# A nanobody against a Lactobacillales VRR-NUC domain protein

A phenylalanine in a loop is the most distinctive residue of this site on the VRR-NUC domain protein from Lactobacillales. A methionine follows it, a strand leads into the loop, and a helix lies nearby.

Target sequence: MLPEKKVENEIKKYLDHIGAYHIKIHGSAFMPAGTPDILACVKGVFVGIEVKKPKGGRVSDLQKLKIKQIEQAGGIGIVANDVLVVQERFEREHLV

Starting nanobody: QVQLVESGGGLVQAGGSLRLSCAASGSGFTVLAMGWYRQAPGKQRELVAAIFSFTNIKYGDFVKGRFTISRGNAKNTVYLQMNSLSVEDTAVYYCAALVALEDRDVVDYWGQGTQVTVSS

The two are predicted to dock like this:
């Protein structure tokens, strides 16, 4: 299993555990470039999660822009190389 | 698995018309969007037309009102009506679908492509 896929699976399990609705976006000709890998609804809040491998993952400028756009609209954008990053952010935001 | 079955390509004279069709078949999925892309030799693949969920429609700039994408009565079926064809429309036309799978993955599926050749 690819390292990034393992991180993704752990994030999906965590989202299931807390009752969040979520979907996985594979790269798509129909979707804007830079769309986050996982889109979720957590306690009514829109969340975009860009999944990275544990080490050496890079965030493109387009990914950074999409995260900023999500946050400007009142959502939460996360770049995560570990499920702990997601957990700690949700705790900080009082979603869990 | 999802399979896209396309038909309707062929040879047509400039000024003529063709109608392409595509159906997404299989089970355990939901189609979120369908559309057509084309690729001519030596060129990058480009959007022709797409229907997103719930009737949002987008066309490539080169279409200029000549092509119309529509939904068929059959489930997960789309048509591309191509009118006023010119030699520049010669390309392989690919049906594409954005699909939600049972595990909530969202992924593209592509047809094998159908050749459209416009002769002068």
């Amino acid at each position: 299993m690819l390292p990034e896929k393992k991180v993704e699976n752990e994030i999906k399990k965590y989202l299931d555990h807390i009752g969040a609705y979520h979907i996985k976006i594979h790269g798509s000709a129909f979707m804007p470039a830079g769309t986050p890998d996982i889109l979720a609804c957590v306690k009514g809040v829109f969340v975009g999660i860009e999944v990275k491998k544990p080490k050496g993952g890079r965030v493109s400028d387009l990914q950074k822009l999409k995260i900023k756009q999500i946050e400007q609209a009142g959502g939460i954008g996360i770049v995560a190389n570990d499920v702990l990053v997601v957990q700690e952010r949700f705790e900080r935001e009082h979603l869990v | 698995q999802v399979q896209l079955v396309e038909s309707g390509g062929g040879l047509v004279q400039a000024g003529g018309s063709l109608r392409l069709s595509c159906a997404a078949s299989g089970s355990g999925f939901t189609v979120l969007a369908m559309g057509w892309y084309r690729q001519a030799p030596g060129k990058q693949r480009e959007l022709v037309a797409a229907i997103f969920s719930f009737t949002n429609i987008k066309y490539g700039d080169f279409v200029k009102g000549r092509f119309t994408i529509s939904r068929g009565n059959a489930k997960n079926t789309v048509y591309l009506q191509m009118n006023s064809l010119s030699v520049e429309d010669t390309a392989v036309y690919y049906c594409a679908a954005l699909v939600a799978l049972e595990d909530r993955d969202v992924v593209d599926y592509w047809g094998q492509g159908t050749q459209v050749t416009v002769s002068s």

All structures and changes in binding described here are predicted, and none is measured. Numbering is sequential along each chain and follows no antibody scheme. Each step makes one change to the parent, meaning the best design so far, and is ranked against it.

## CDR3 and the target strand

Step 1 is V106T, in the binder's CDR3. The starting design has no reliable placement on the target, so V106 has no contacts to describe. The change is predicted to hurt binding, and valine stays. The variant cannot be placed either, which leaves the result without a structural explanation.

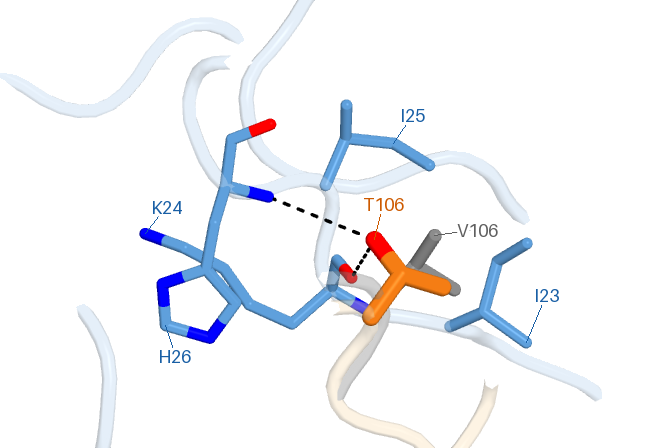
V106T with target I23, K24, I25 and H26; in close-ups the old side chain is gray, the new one orange and target residues blue. These views use one predicted model apiece and draw its polar contacts as dashes; a bond that most other predictions lack is treated as absent in the text.

Step 2, A100L, enlarges a CDR3 alanine whose contacts are likewise unknown. The binder ends up binding far better in the prediction and becomes the parent. It now has a well-defined placement, with L100 just grazing target Y21 and I23. So little contact hardly explains so large a gain; leucine may also help CDR3 settle into a shape that fits the strand.

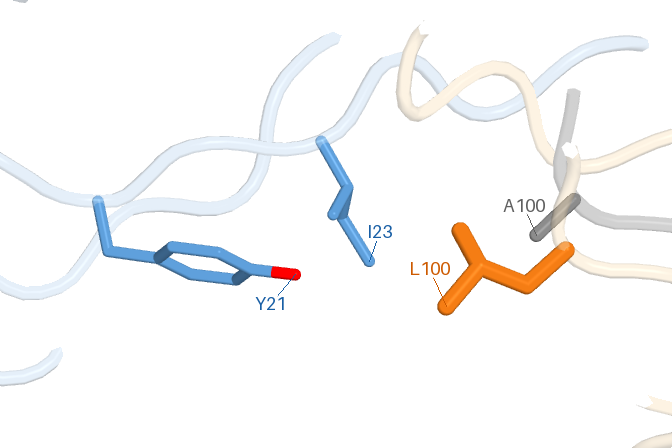
A100L with target Y21 and I23.

Step 3 is D105Y. In the parent, this CDR3 aspartate rests against target H26 and hydrogen-bonds to it. Assessed by computation, the variant falls far short of the parent and is dropped. It has no reliable placement, suggesting that a large ring cannot stand in for a short polar partner of the histidine.

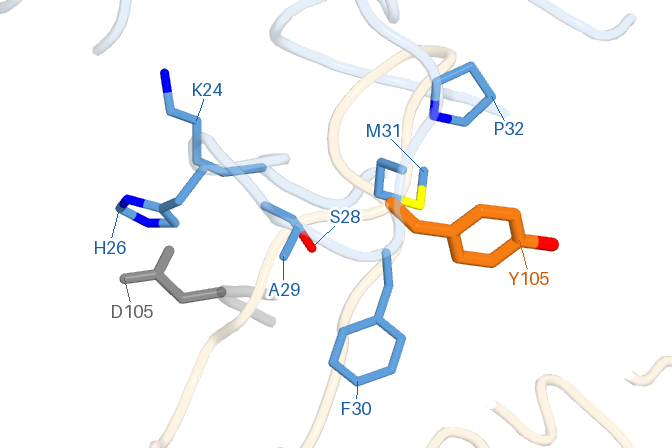
D105Y laid onto the parent's pose, with target K24, H26 and S28 through P32.

## Around the target's phenylalanine loop

Step 4, L98I, alters a CDR3 leucine that lies against target F30 and M31. The expected effect is weaker binding, so leucine stays. I98 keeps both contacts and adds target A29. Binder L47 now meets target F30, and binder Y37 moves its hydrogen bond from the backbone of target A29 to that of F30. Branching closer to the backbone may shift the loop into a less favorable fit despite the added contacts.

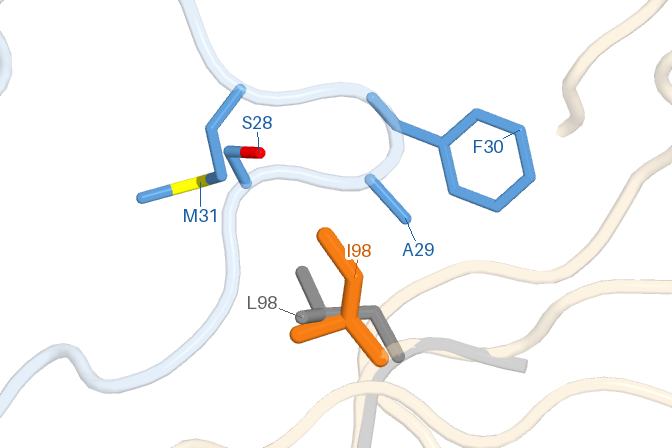
L98I with target S28, A29, F30 and M31.

Step 5 is M34V, at a CDR1 methionine that only brushes target F30. Modelling places the variant far below the parent, and it is set aside. No dependable complex emerges. This position usually points into a nanobody's core, so the shorter valine may undermine the surface that receives the target loop.

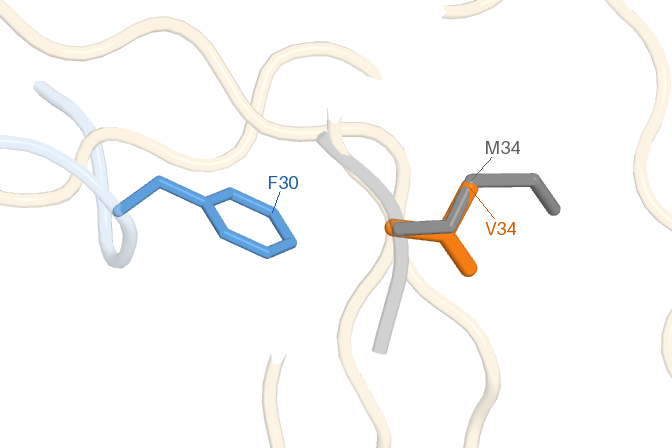
M34V laid onto the parent's pose, with target F30.

## The strand edge and the neighboring pocket

Step 6 is V106Y. In the current parent, V106 sits against target I23 and I25, while its backbone hydrogen-bonds to the backbone of target K24 and H26, as in paired strands. The computed effect is strongly unfavorable, and valine is kept. The variant loses its defined placement, probably because the paired backbones leave too little room for tyrosine.

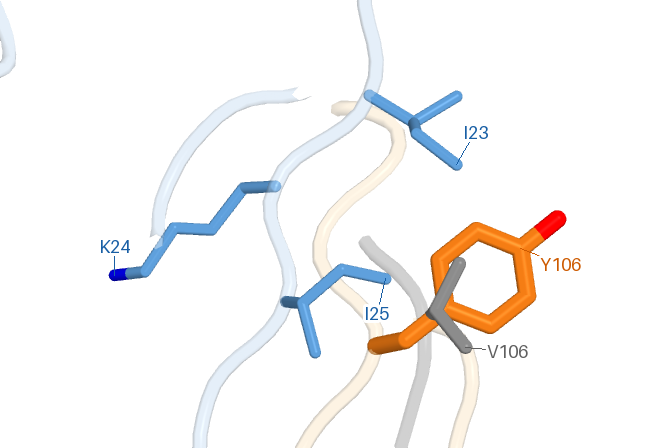
V106Y with target I23, K24 and I25.

Step 7, A33L, enlarges a CDR1 alanine in contact with target F30. The change is predicted to hurt binding and is not kept. L33 still touches that phenylalanine, but binder A50 no longer does. Leucine seems to take up space that otherwise lets the ring reach both alanines.

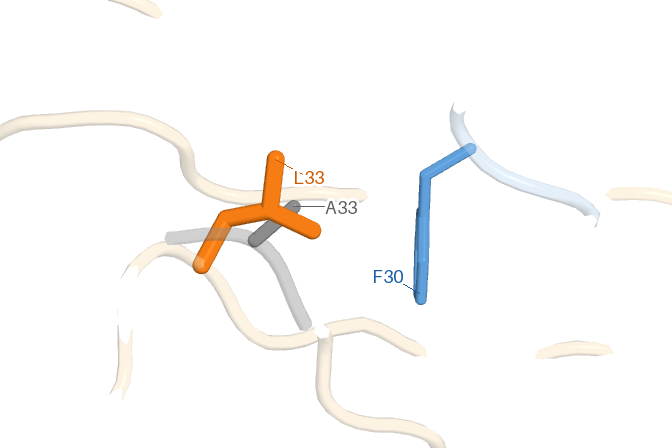
A33L with target F30.

Step 8, L100H, replaces the leucine that lightly touches target Y21 and I23. The modelled binder ends up binding worse, so leucine remains. H100 makes the same faint contacts, but binder R104 loses target Y21 and binder V106 loses target I23. Position 100 may work by supporting its neighbors, a job that suits leucine better than small alanine or polar histidine.

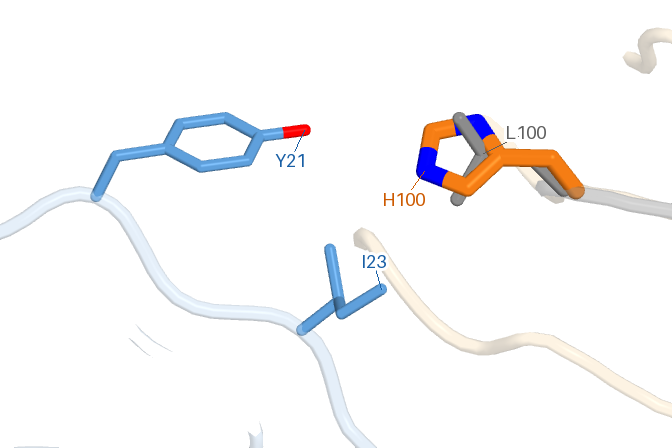
L100H with target Y21 and I23.

Step 9 is R104G. This CDR3 arginine lies along target Y21, H22 and I23 and shares a backbone hydrogen bond with target K24. The variant underperforms the parent in the prediction and is dropped. G104 keeps the backbone bond and loses the rest. Arginine's long side chain probably supplies useful cover for the strand, and glycine may also loosen CDR3.

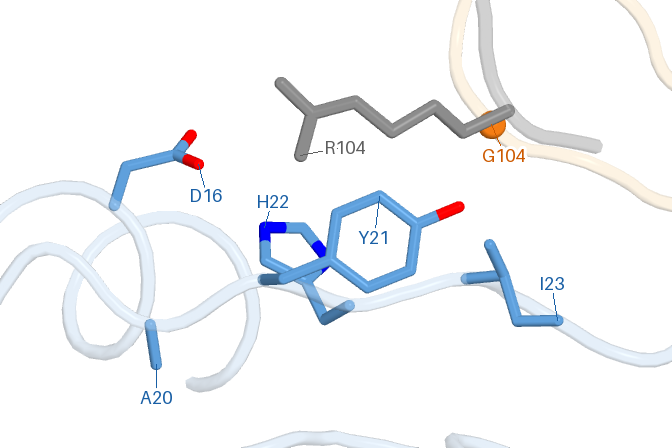
R104G with target D16, A20, Y21, H22 and I23.

## CDR2 and the base of CDR3

Step 10, F52Y, adds a hydroxyl to a CDR2 ring that leans on target F30. Binding is expected to get stronger, and the variant becomes the parent. Y52 keeps the contact and adds a hydrogen bond to the backbone of target F30. The likely benefit is that one side chain now satisfies a polar backbone group while still offering an aromatic surface.

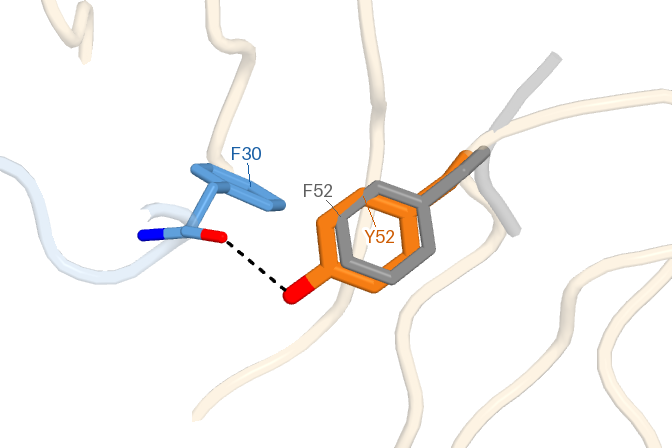
F52Y with target F30.

Step 11 is F54E, at a CDR2 position with no lasting target contact. The calculation puts the variant about level with the parent, which is retained. E54 makes no consistent contact either, which probably explains why so different a side chain matters so little.

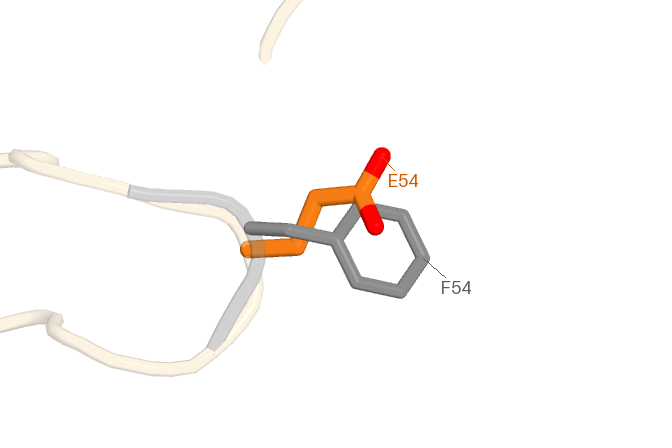
F54E, with no target residue close enough to be drawn.

Step 12, A97L, enlarges an alanine at the base of CDR3 that only grazes target F30. The predicted effect is strongly unfavorable, and alanine stays. The variant cannot be placed with confidence. Leucine may crowd the base of CDR3 or the pocket beside it, since a faint contact need not mean there is room to fill.

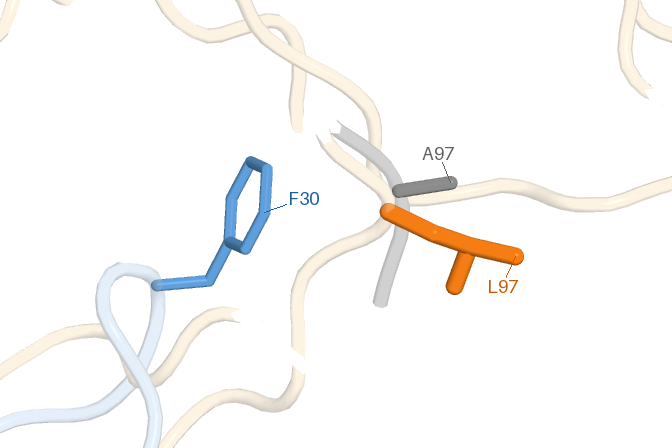
A97L laid onto the parent's pose, with target F30.

## Along CDR3

Step 13 is V107P, at a binder valine resting on target H26. The change is computed to hurt binding and is left behind. P107 only skims the histidine, and binder V106 loses its backbone hydrogen bond to that residue. Proline restricts backbone geometry and probably distorts this end of the strand pairing.

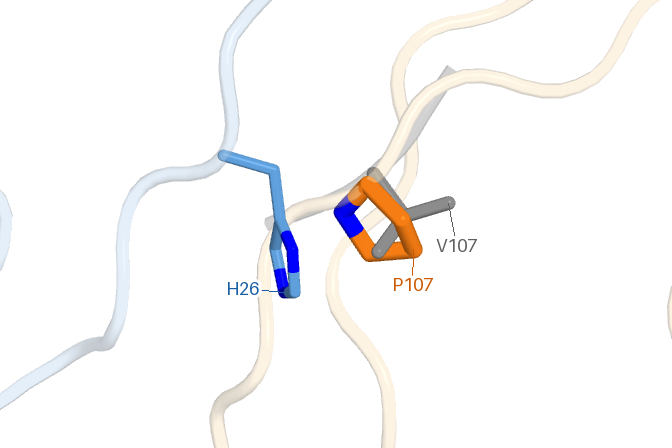
V107P with target H26.

Step 14, V106I, adds one carbon to the valine that meets target I23 and I25 and pairs with target K24 and H26. The binder ends up with far worse predicted binding, so valine stays. I106 retains the backbone bonds and the contact with target I25, but loses I23. That alone seems too little for so large a drop. Together with the threonine and tyrosine results, it suggests a need for both valine's size and its nonpolar character.

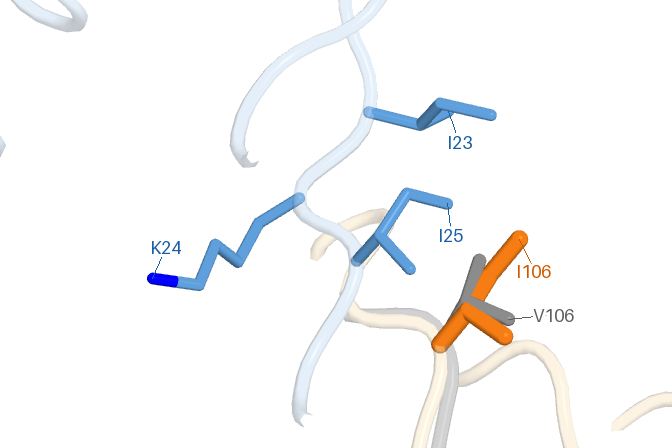
V106I with target I23, K24 and I25.

Step 15, A97E, puts an acid in place of the alanine that brushes target F30. In the computed assessment the variant badly underperforms the parent and is discarded. It has no trustworthy placement. Leucine and glutamate both add bulk, so size is the simplest shared explanation, although burying a charge could carry its own cost.

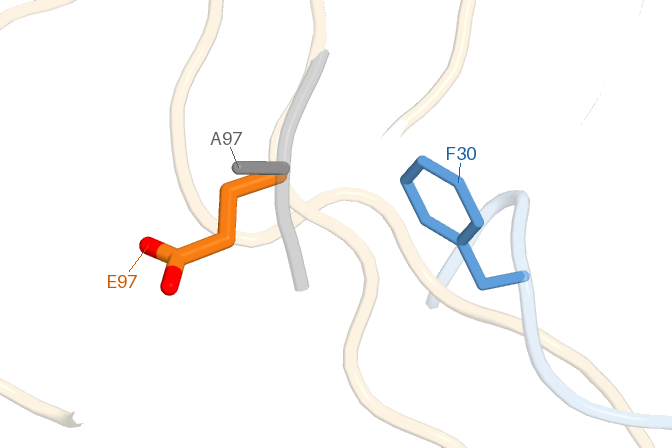
A97E laid onto the parent's pose, with target F30.

Step 16 is D103T, at a binder aspartate with no persistent target contact. The expected effect is stronger binding, and the variant becomes the parent. T103 has no regular target partner either, and a salt bridge between binder D105 and target K12 disappears. The contacts do not explain the gain.

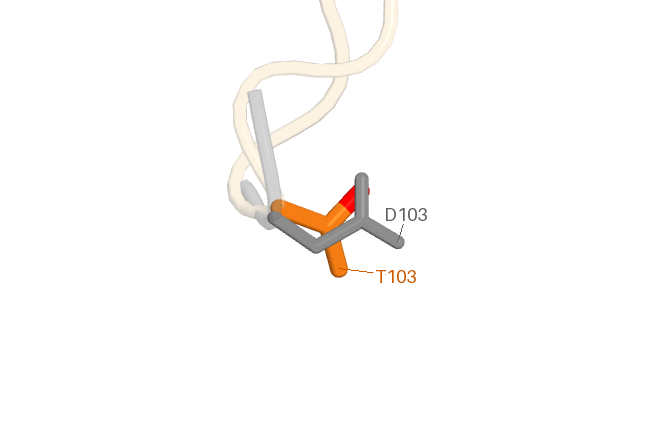
D103T, with no target residue close enough to be drawn.

## Partners of target H26 and F30

Step 17, V107Q, puts a longer, polar side chain where valine lies against target H26. Modelling places the variant above the parent, and the change is carried forward. Q107 touches the same histidine without a new hydrogen bond. Glutamine may suit this polar neighbor better than valine does while, unlike proline, leaving the backbone pairing intact.

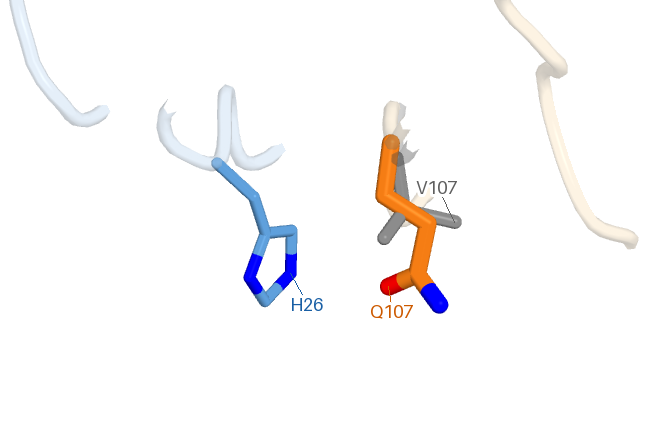
V107Q with target H26.

Step 18, D105W, replaces the aspartate that touches and hydrogen-bonds to target H26. The computed effect on binding is strongly unfavorable, and aspartate is kept. W105 lies against target K24 and H26, but the hydrogen bond is gone. As with tyrosine here, aromatic bulk appears to be a poor exchange for a compact polar interaction.

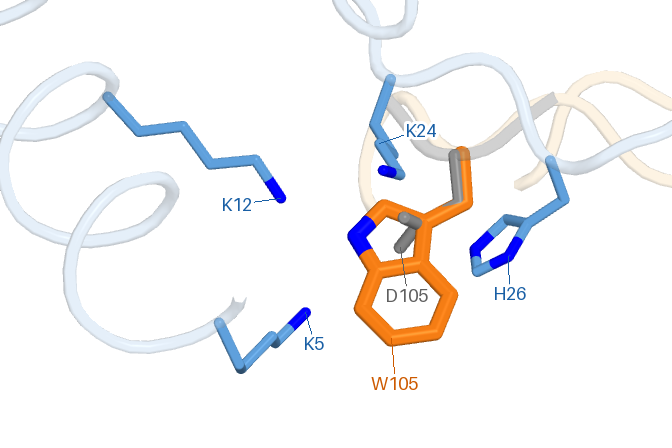
D105W with target K5, K12, K24 and H26.

Step 19 is Y52H, at the CDR2 tyrosine that contacts target F30 and bonds to its backbone. The change is predicted to hurt binding, so tyrosine stays. H52 makes only a glancing contact and no hydrogen bond. Its smaller ring probably lacks the reach for either the close contact that phenylalanine makes or the bond that tyrosine adds.

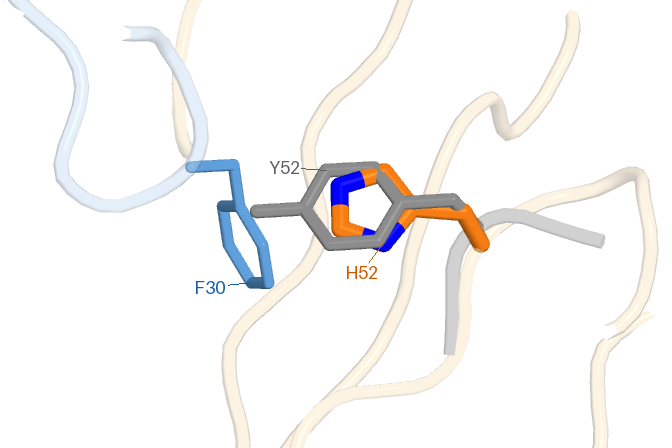
Y52H with target F30.

## The whole interface

The best design overall comes from step 17 and carries A100L, F52Y, D103T and V107Q. Its predicted binding is far better than that of the start, and its interface is modelled with confidence.

Final nanobody: QVQLVESGGGLVQAGGSLRLSCAASGSGFTVLAMGWYRQAPGKQRELVAAIYSFTNIKYGDFVKGRFTISRGNAKNTVYLQMNSLSVEDTAVYYCAALVLLETRDVQDYWGQGTQVTVSS

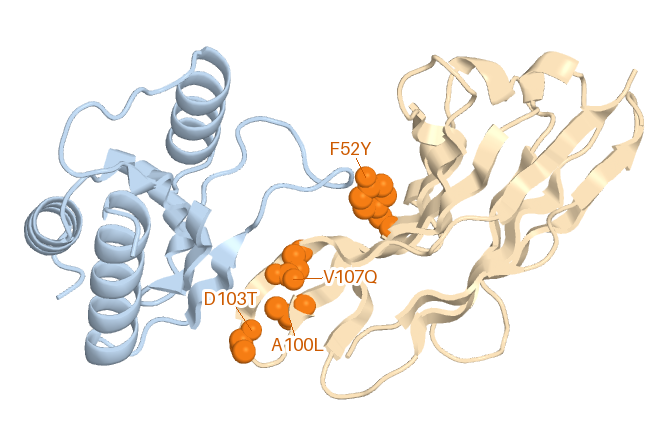
The final complex, with the target pale blue, the binder pale orange and the side chains that differ from the start as orange spheres.

The predictions favor a binder that holds both the target's loop and its strand. Target F30 is surrounded by binder A33, A50, Y52, A96, L98 and D108. Binder Y37 and D108 hydrogen-bond to the backbone of target A29, and binder W110 rests against that residue. D108 also bonds to target S28. Among the positions varied around this pocket, the preference is for small alanines at 33 and 97, methionine at 34, leucine at 98 and a hydrogen-bonding tyrosine at 52.

Along the strand, the predictions favor a CDR3 whose backbone pairs with target K24 and H26. Binder position 106 wants valine against the two target isoleucines. Position 104 suits a long arginine, which in the final model also forms a salt bridge with target D16. A short aspartate at 105 and glutamine at 107 meet target H26. Leucine at 100 and threonine at 103 are favored too, despite little or no direct contact.

In the binder, the predictions argue against added bulk at 33, 97 or 106, large rings at 105, histidine at 52 or 100, glycine at 104 and proline at 107. Even swaps among similar nonpolar residues at 34, 98 and 106 weaken predicted binding, so shape appears to matter there as well as chemistry.